The target is serine O-acetyltransferase from Micrococcales.

Target sequence: MSEPRFSPTSARPRSLVTFIFQDQCETGAPPSSLLKALVRSVFSVRHTAVTLFRLAQAIGPCAPPLASLLKQFNHVVTGADLAWRCKVGPGLVLHHPTGVVWGPGIILGARCRVQQGVTIGGKGGSDEDGSPRIGANVILGAGSRVLGAIEIGDDCIVGANAVVLSDVPSGRTAVGIPARVLNPRASEGV

Starting nanobody, numbered sequentially: QVQLVETGGGLVQAGGSLRLSCVASGGTDGILSVGWFRQAPGKERDFVAGIYIKDGDAYYQDSVKGRFTISRDNAKNTVYLQMNSLKPEDTAVYYCKAIVETSSGGSDYAQVWGRGTLVTVSS

In silico complex, binder last:
Amino acid sequence: MSEPRFSPTSARPRSLVTFIFQDQCETGAPPSSLLKALVRSVFSVRHTAVTLFRLAQAIGPCAPPLASLLKQFNHVVTGADLAWRCKVGPGLVLHHPTGVVWGPGIILGARCRVQQGVTIGGKGGSDEDGSPRIGANVILGAGSRVLGAIEIGDDCIVGANAVVLSDVPSGRTAVGIPARVLNPRASEGV
Amino acid sequence: QVQLVETGGGLVQAGGSLRLSCVASGGTDGILSVGWFRQAPGKERDFVAGIYIKDGDAYYQDSVKGRFTISRDNAKNTVYLQMNSLKPEDTAVYYCKAIVETSSGGSDYAQVWGRGTLVTVSS
Repeated sequence: MSEPRFSPTSARPRSLVTFIFQDQCETGAPPSSLLKALVRSVFSVRHTAVTLFRLAQAIGPCAPPLASLLKQFNHVVTGADLAWRCKVGPGLVLHHPTGVVWGPGIILGARCRVQQGVTIGGKGGSDEDGSPRIGANVILGAGSRVLGAIEIGDDCIVGANAVVLSDVPSGRTAVGIPARVLNPRASEGV
Repeated sequence: QVQLVETGGGLVQAGGSLRLSCVASGGTDGILSVGWFRQAPGKERDFVAGIYIKDGDAYYQDSVKGRFTISRDNAKNTVYLQMNSLKPEDTAVYYCKAIVETSSGGSDYAQVWGRGTLVTVSS
């Protein structure tokens, strides 16, 4: 019996408000009210990008064209191009939303930290390639690419500009083009 | 600079239990998560279990699930690995690792390793 390496505590359904609060808790003091959370979402572009993404996910099942318009709006105002047909756990941090792109069908676990210019998606051109599945507490370094039907385990670090095309076991660091999994003895910055 | 020290290793009979401790010192505010890894002779260092410090969310390698429990005591800056129903194949040097946020802007991360503690499970 194996358990998925994707955040099991984030499998429970959550309201939009709960997601917004949980996301904002990871970048500072928790907001004390919904109004304060919304003010942060207007005045801080990193929170703008995440809140608009969560809103698009919340309305997508009922009104797909509106969710797609919110995705387009988010792209224009923040630089983040985030498909809403995906699964992204709570506690999402986009340090700098500029150039972050992810496609439909991806899975991103709880408390992931995504830096600018990161791409997560299939290899394109073929449905056989599928989409990445990324665990909890993963750090995706600036400019990295996570491509194809691969699994990245919990507590992984993907180095800046790395191109990850193969699975990464939990707790490991992947760097380079194409990325390789580093020896766990090394202390490496992202 | 964060430093980690493991304690609690030793010799134990198969079926027995041990509790490992990983004590963190030196600027622990930036620690995001702590994990346990193990390295058997001649093998690569493998993930065992990890815990997110802020909320205590824990995750485990399949081979230890149900036998090992990771926990934290934030007041003591300590992470524990309770190992039950030990098997000879659990014999290894056990290391703790912290992922640490190293910049005030939250964009830089480092990994810090402890020195390890030996666990021997005799049959």

All structures and outcomes here come from prediction, and no affinity has been measured.

## Design 1

Problem: Binder Tyr59, in CDR2, rests against target Asp154, while Ala110, in CDR3, has no lasting contact. What do Y59R and A110K do?

Solution: The pair is predicted to be beneficial, giving a new incumbent. Arg59 packs against target Asn137, Asp154 and Asp155 and forms a salt bridge with Asp155, despite lying near the positive Arg111. Lys110 stays unengaged, so the bridge is the likelier cause, though neither replacement is tested alone.

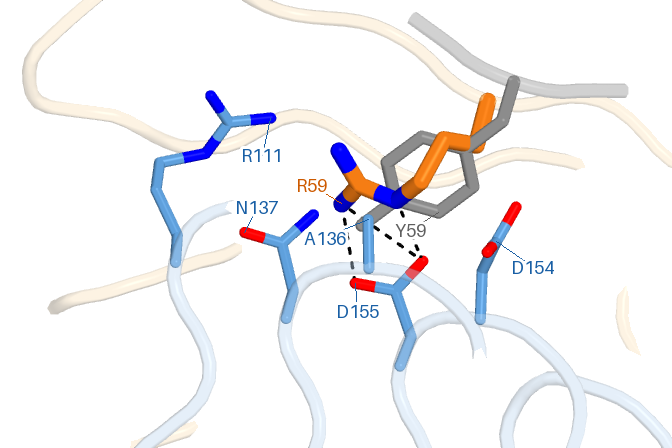
Y59R near target Arg111, Asp154 and Asp155, with the old side chain gray, the new orange and target residues blue. Each close-up shows one of several predicted models, with close polar atoms joined by dashes; the description keeps to bonds found in a majority of the models.

## Design 2

Problem: In CDR2, Tyr52 hydrogen-bonds to target Glu26 and Arg113, while Asp55 and Asp57 form salt bridges with target Arg111. How do Y52R, D55K and D57T fare?

Solution: They rank far worse, and the binder cannot be placed reliably. Removing two acids and adding two positive charges beside arginines probably causes repulsion.

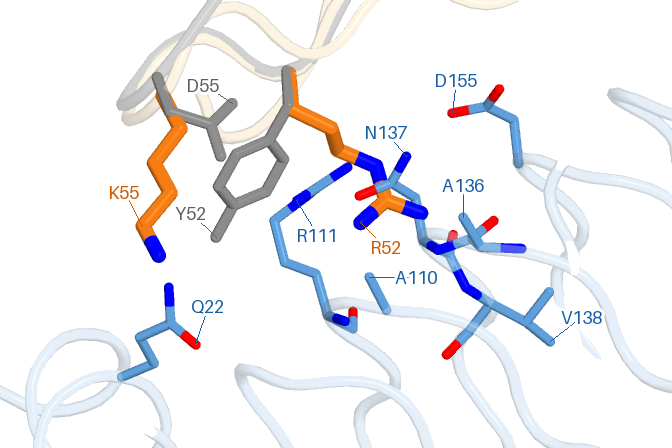
Y52R and D55K overlaid on the earlier pose, near target Gln22 and Arg111.

## Design 3

Problem: Tyr109, in CDR3, hydrogen-bonds to target His95 and lies against Arg113 and Ile139. What follows from Y109G?

Solution: It is predicted to be strongly deleterious, leaving the pose uncertain. Glycine offers neither ring nor hydroxyl and may also loosen the loop.

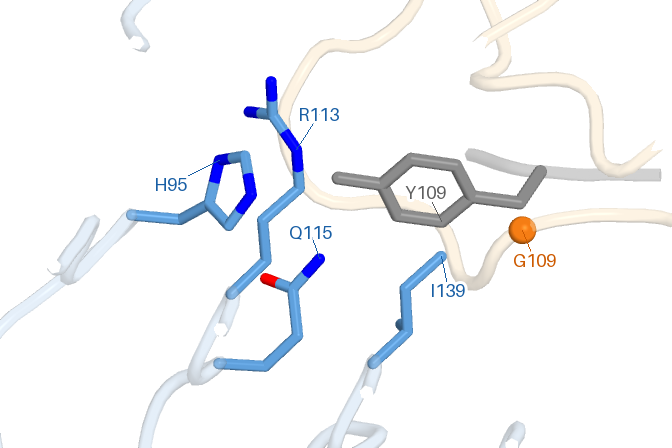
Y109G with target His95, Arg113 and Ile139.

## Design 4

Problem: Leu32, in CDR1, leans on target Arg113. What is the effect of L32F?

Solution: The design is inferior by the score. Phe32 keeps that contact and reaches target Asn137, which binder Arg59 stops packing against. The bulkier ring may crowd its neighbors.

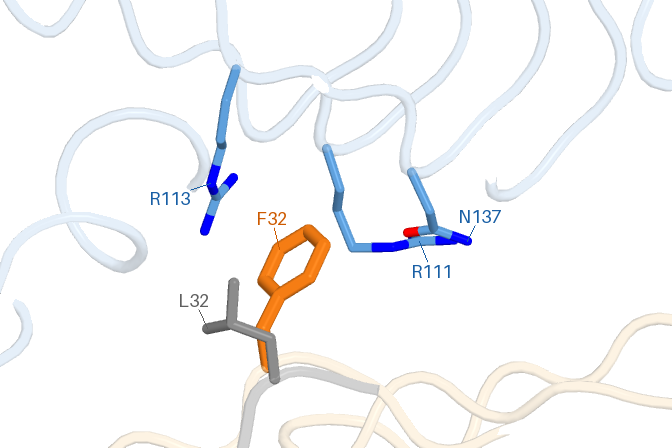
L32F with target Arg113 and Asn137.

## Design 5

Problem: The backbones of CDR3 Gly105 and Gly106 hydrogen-bond to target His95, and Gly105 also to Arg46. What happens with G105D and G106D?

Solution: The pair is predicted to be neutral, and the incumbent stays. Asp105 only grazes target His96, and Asp106 finds no regular partner, suggesting that those backbone bonds are dispensable.

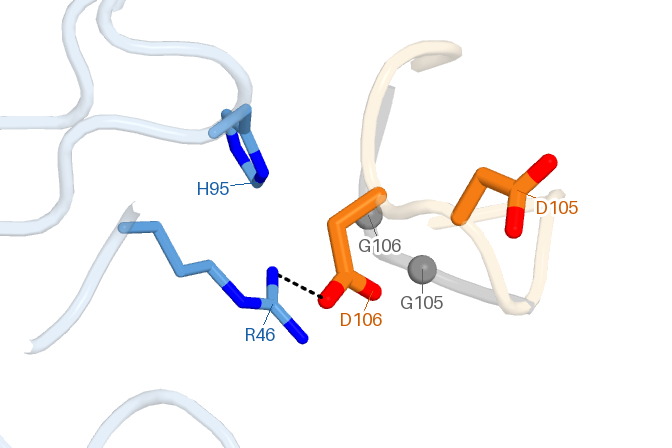
G105D and G106D near target Arg46 and His95.

## Design 6

Problem: Binder Tyr52 packs against target Glu26 and Arg111 and hydrogen-bonds to Glu26 and Arg113. Where does Y52F, which removes its hydroxyl, rank?

Solution: Far worse than the incumbent. Phe52 retains the packing but neither hydrogen bond, so the hydroxyl appears important among these charged groups.

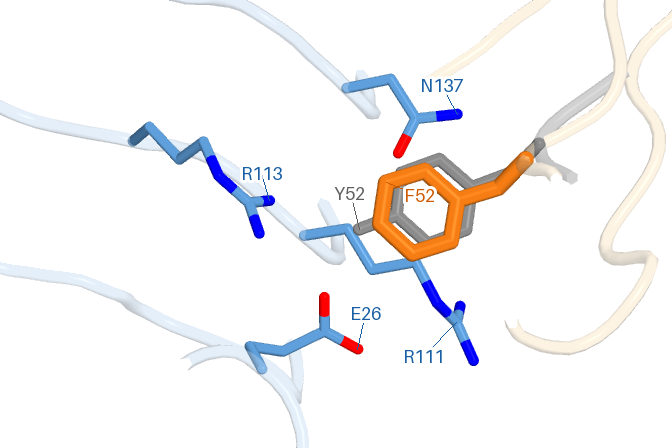
Y52F with target Glu26, Arg111 and Arg113.

## Design 7

Problem: The hydroxyl of binder Tyr109 can both donate and accept hydrogen bonds, and this residue bonds to target His95. What does Y109F do?

Solution: It is predicted to be harmful. The ring still covers target Arg113 and Ile139, so the missing His95 bond is the likely cost.

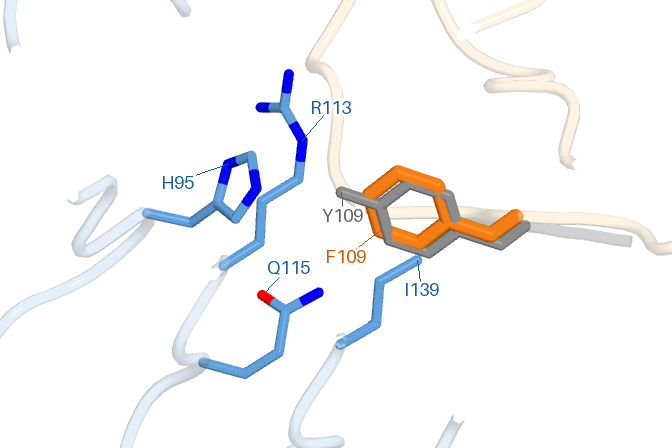
Y109F with target His95, Arg113 and Ile139.

## Design 8

Problem: Binder Arg59 bridges to target Asp155. In CDR3, Glu101 brushes target His95 and Arg113, and Gly106 bonds to His95. How do R59K, E101G and G106K compare?

Solution: Together they are much inferior by the score. Lys59 keeps only its packing against target Asp154, Gly101 loses touch, and Lys106 skims His96. The lost salt bridge may matter, but the effects cannot be separated.

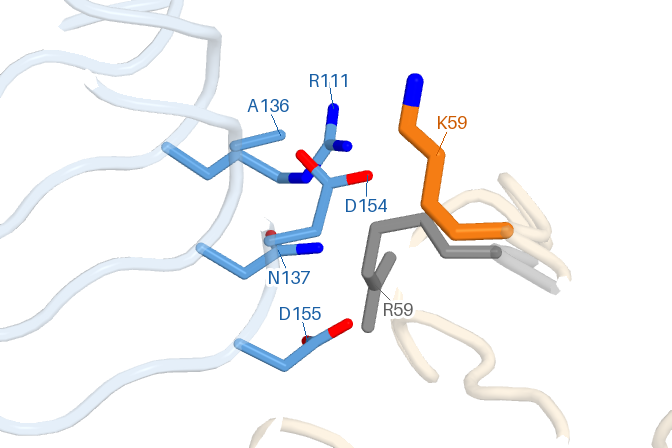
R59K with target Asn137, Asp154 and Asp155.

## Design 9

Problem: Binder Asp57 both packs against target Arg111 and pairs with its charge. What comes of D57I?

Solution: The replacement is predicted to be very harmful. Ile57 preserves the packing without the salt bridge, and a new bridge from binder Arg59 to target Asp154 does not compensate. This site seems to need a negative charge.

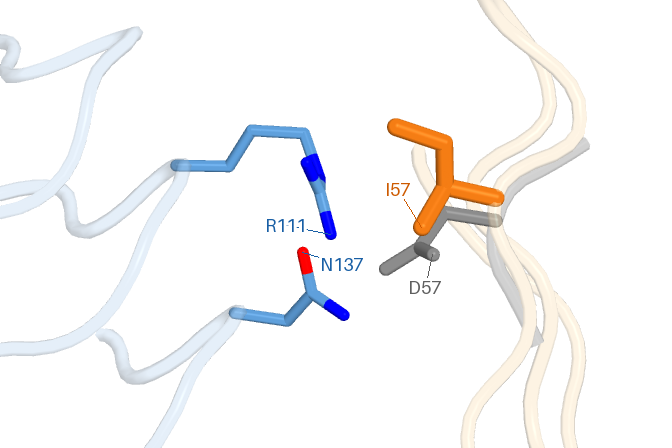
D57I with target Arg111 and Asn137.

## Design 10

Problem: Binder Leu32 meets target Arg113, Arg59 pairs with target Asp155, and CDR3 Ile99 lightly touches target Ile139 and Ile157. What about L32F, R59K and I99L?

Solution: This design ranks far worse and has no dependable pose. L32F is already unfavorable alone, but without contacts the other replacements cannot be judged.

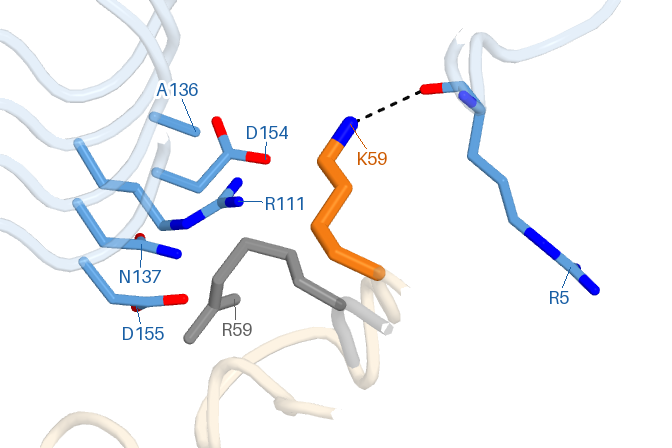
R59K near target Arg111, Asp154 and Asp155.

## Design 11

Problem: Binder Asp55 pairs with target Arg111, and Ile99 sits at the edge of target Ile139 and Ile157. How do D55R and I99Q perform?

Solution: They are predicted to be highly deleterious. Arg55 gives up the salt bridge and only brushes target Gln22 and Glu26, while Gln99 bonds to the target's Asp155 backbone. Charge reversal is a plausible cause, though a polar group near the isoleucines may contribute.

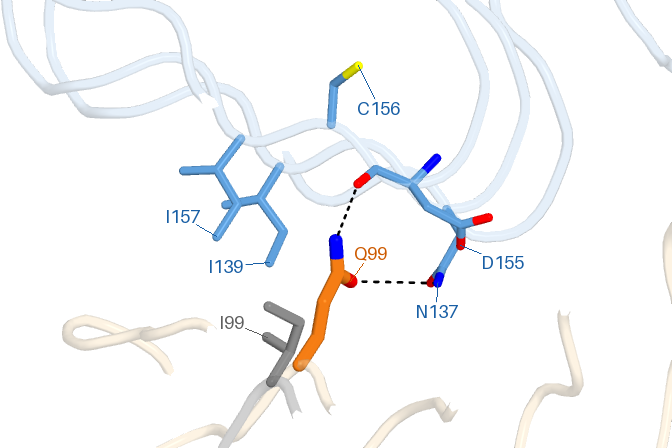
I99Q with target Ile139, Asp155 and Ile157.

## Design 12

Problem: In CDR3, Lys97 hydrogen-bonds to the backbone of target Gly171, Gly105 to target Arg46 and His95, and Ser107 to target His96. What do K97R, G105T and S107R bring?

Solution: The design is superior by the score and becomes the incumbent. Arg97 bonds to the backbones of both Asp155 and Gly171 on the target. Arg107 keeps the His96 bond, packs there, and adds a backbone bond to target Gln115, while Thr105 just grazes His95. Binder Ile99 also settles against target Ile157. Any of these gains could contribute.

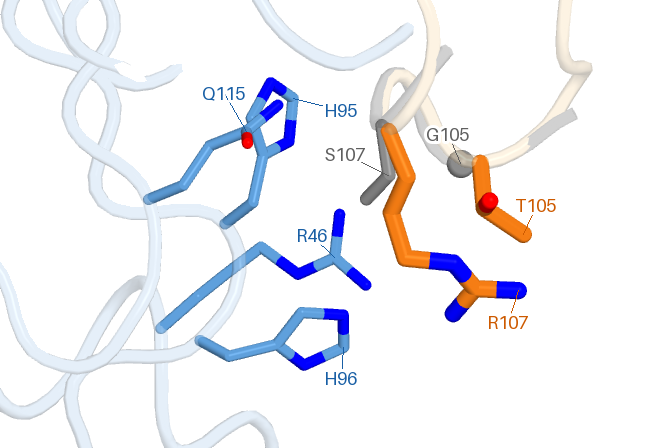
S107R and G105T with target His95, His96 and Gln115.

## Design 13

Problem: Binder Arg97 spans the backbones of target Asp155 and Gly171. What happens when R97K alone restores lysine?

Solution: It ranks worse. Lys97 reaches only Gly171, and binder Ile99 loses its packing on target Ile157. The charge is unchanged, so arginine's broader, forked hydrogen-bonding group probably makes the difference.

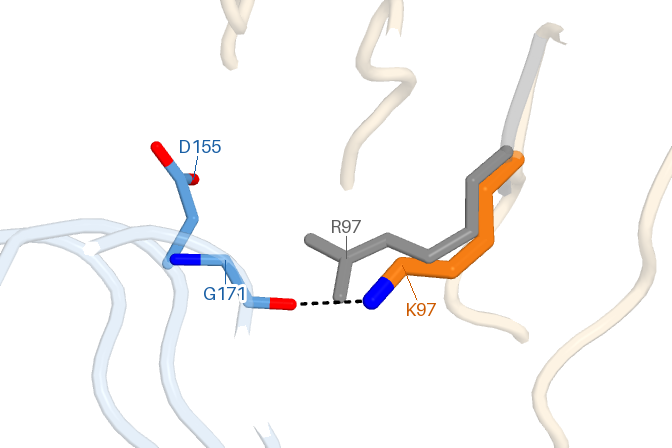
R97K with target Asp155 and Gly171.

## Design 14

Problem: Binder Leu32, Tyr52 and Tyr109 all contact target Arg113, and the tyrosines also bond to target Glu26 and His95, respectively. How do L32F, Y52H and Y109L fare?

Solution: The combination is predicted to be deleterious. Phe32 packs against target Arg113 and Ile139, His52 bonds to target Glu26 and Asn137, and Leu109 keeps only Ile139. The lost hydrogen bonds to Arg113 and His95, and from binder Arg107 to target Gln115, may outweigh the additions.

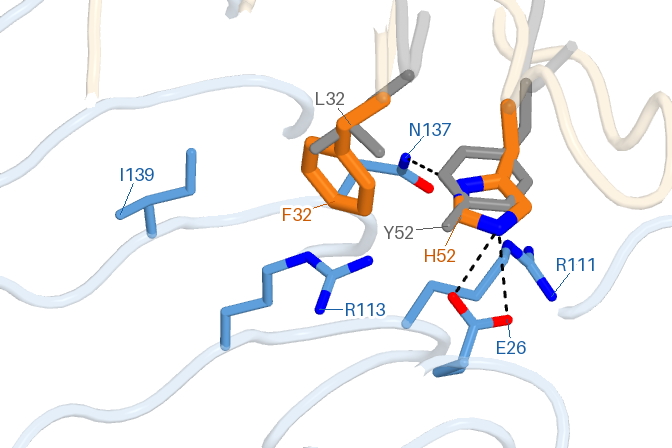
Y52H and L32F with target Glu26, Arg113, Asn137 and Ile139.

## Design 15

Problem: Binder Tyr52 still bonds to target Glu26 and Arg113. What does Y52F do in the present incumbent?

Solution: It is inferior by the score, though less sharply than before. Phe52 packs only against target Arg111. Binder Lys54 gains a bond to the target's Gly28 backbone, but Asp55 approaches the like-charged target Glu26. The missing hydroxyl again seems responsible.

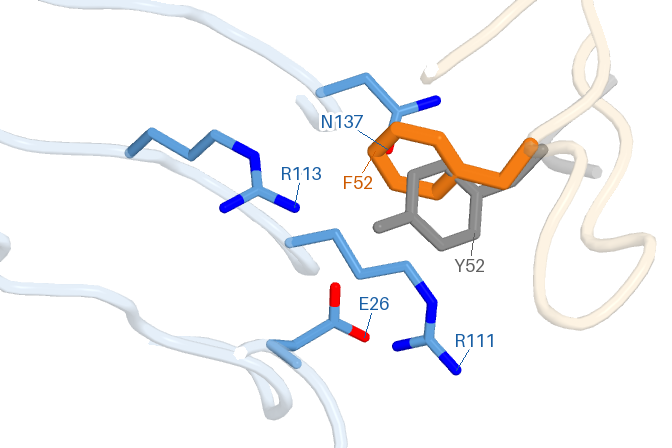
Y52F near target Glu26, Arg111 and Arg113.

## Design 16

Problem: Binder Tyr109 joins target His95, Arg113 and Ile139. How does the larger ring of Y109W compare?

Solution: It ranks far worse. Trp109 retains only the Ile139 contact, suggesting that the indole fits poorly and cannot stand in for tyrosine's hydroxyl.

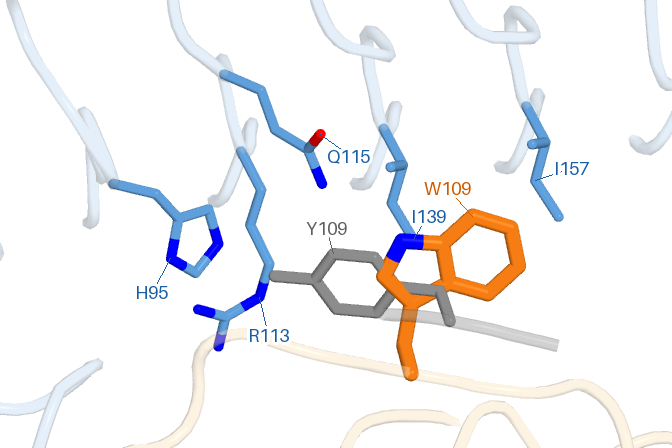
Y109W with target His95, Arg113 and Ile139.

## Design 17

Problem: Ser33, in CDR1, makes only glancing contact with target Asp155. What is the effect of S33T?

Solution: It is predicted to be helpful and is carried into the incumbent. Thr33 packs against target Asn137, its extra methyl probably filling a small gap while the hydroxyl is retained.

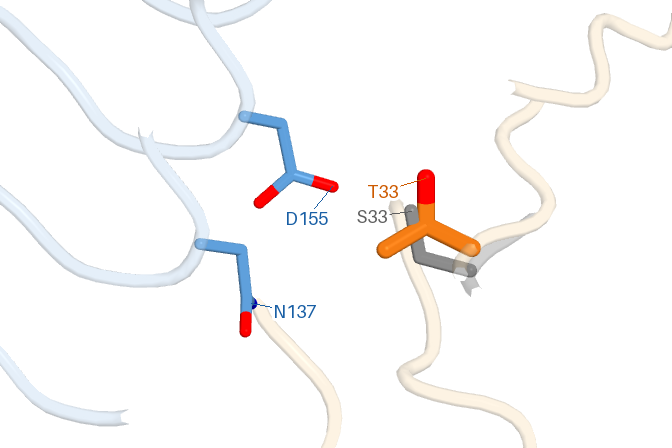
S33T with target Asn137 and Asp155.

## Design 18

Problem: Binder Leu32 offers a nonpolar surface to target Arg113. What does the polar replacement L32Q do?

Solution: It ranks worse. Gln32 trades the packing for a hydrogen bond to Arg113. Taken with L32F, this suggests that leucine's compact hydrophobic shape suits the site.

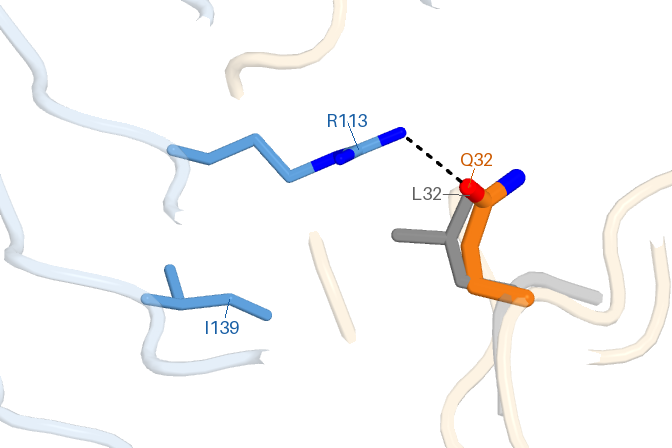
L32Q with target Arg113 and Ile139.

## What the target wants

Design 17 is the best overall and ranks far better than the start, with a confidently predicted interface. It carries S33T, Y59R, K97R, G105T, S107R and A110K.

Final sequence: QVQLVETGGGLVQAGGSLRLSCVASGGTDGILTVGWFRQAPGKERDFVAGIYIKDGDARYQDSVKGRFTISRDNAKNTVYLQMNSLKPEDTAVYYCRAIVETSSTGRDYKQVWGRGTLVTVSS

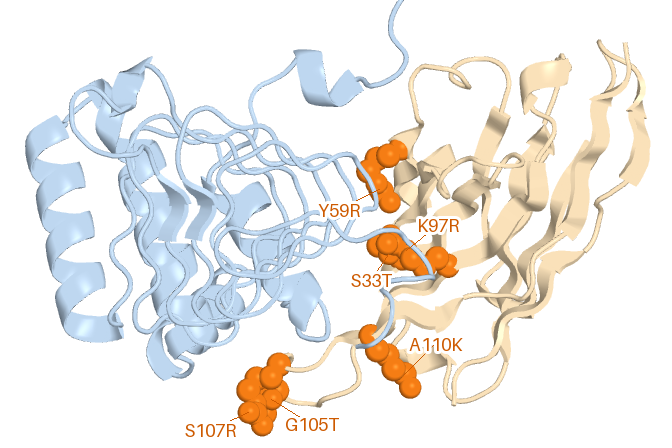
The final complex, with the target pale blue, the binder pale orange and side chains that differ from the start as orange spheres.

The predictions favor tyrosines at binder positions 52 and 109, packing around target Arg111, Arg113 and Ile139 while hydrogen-bonding to Glu26, Arg113 and His95. They favor acids facing target Arg111, clearly at binder position 57 and probably at 55. Around target Asp155 they favor arginine at binder position 97 and, less certainly, at 59. Leucine at 32 and threonine at 33 supply compact packing. Binder framework residues Phe37, Glu44, Arg45, Phe47 and Trp113 also meet the target, but their preferences are untested.

Binder positions 105 and 106 appear more tolerant. Elsewhere, the predictions argue against removing either tyrosine hydroxyl, enlarging the side chain at 32 or 109, shortening Arg97 to lysine, or replacing the acids that face target Arg111 with hydrophobic or positive residues.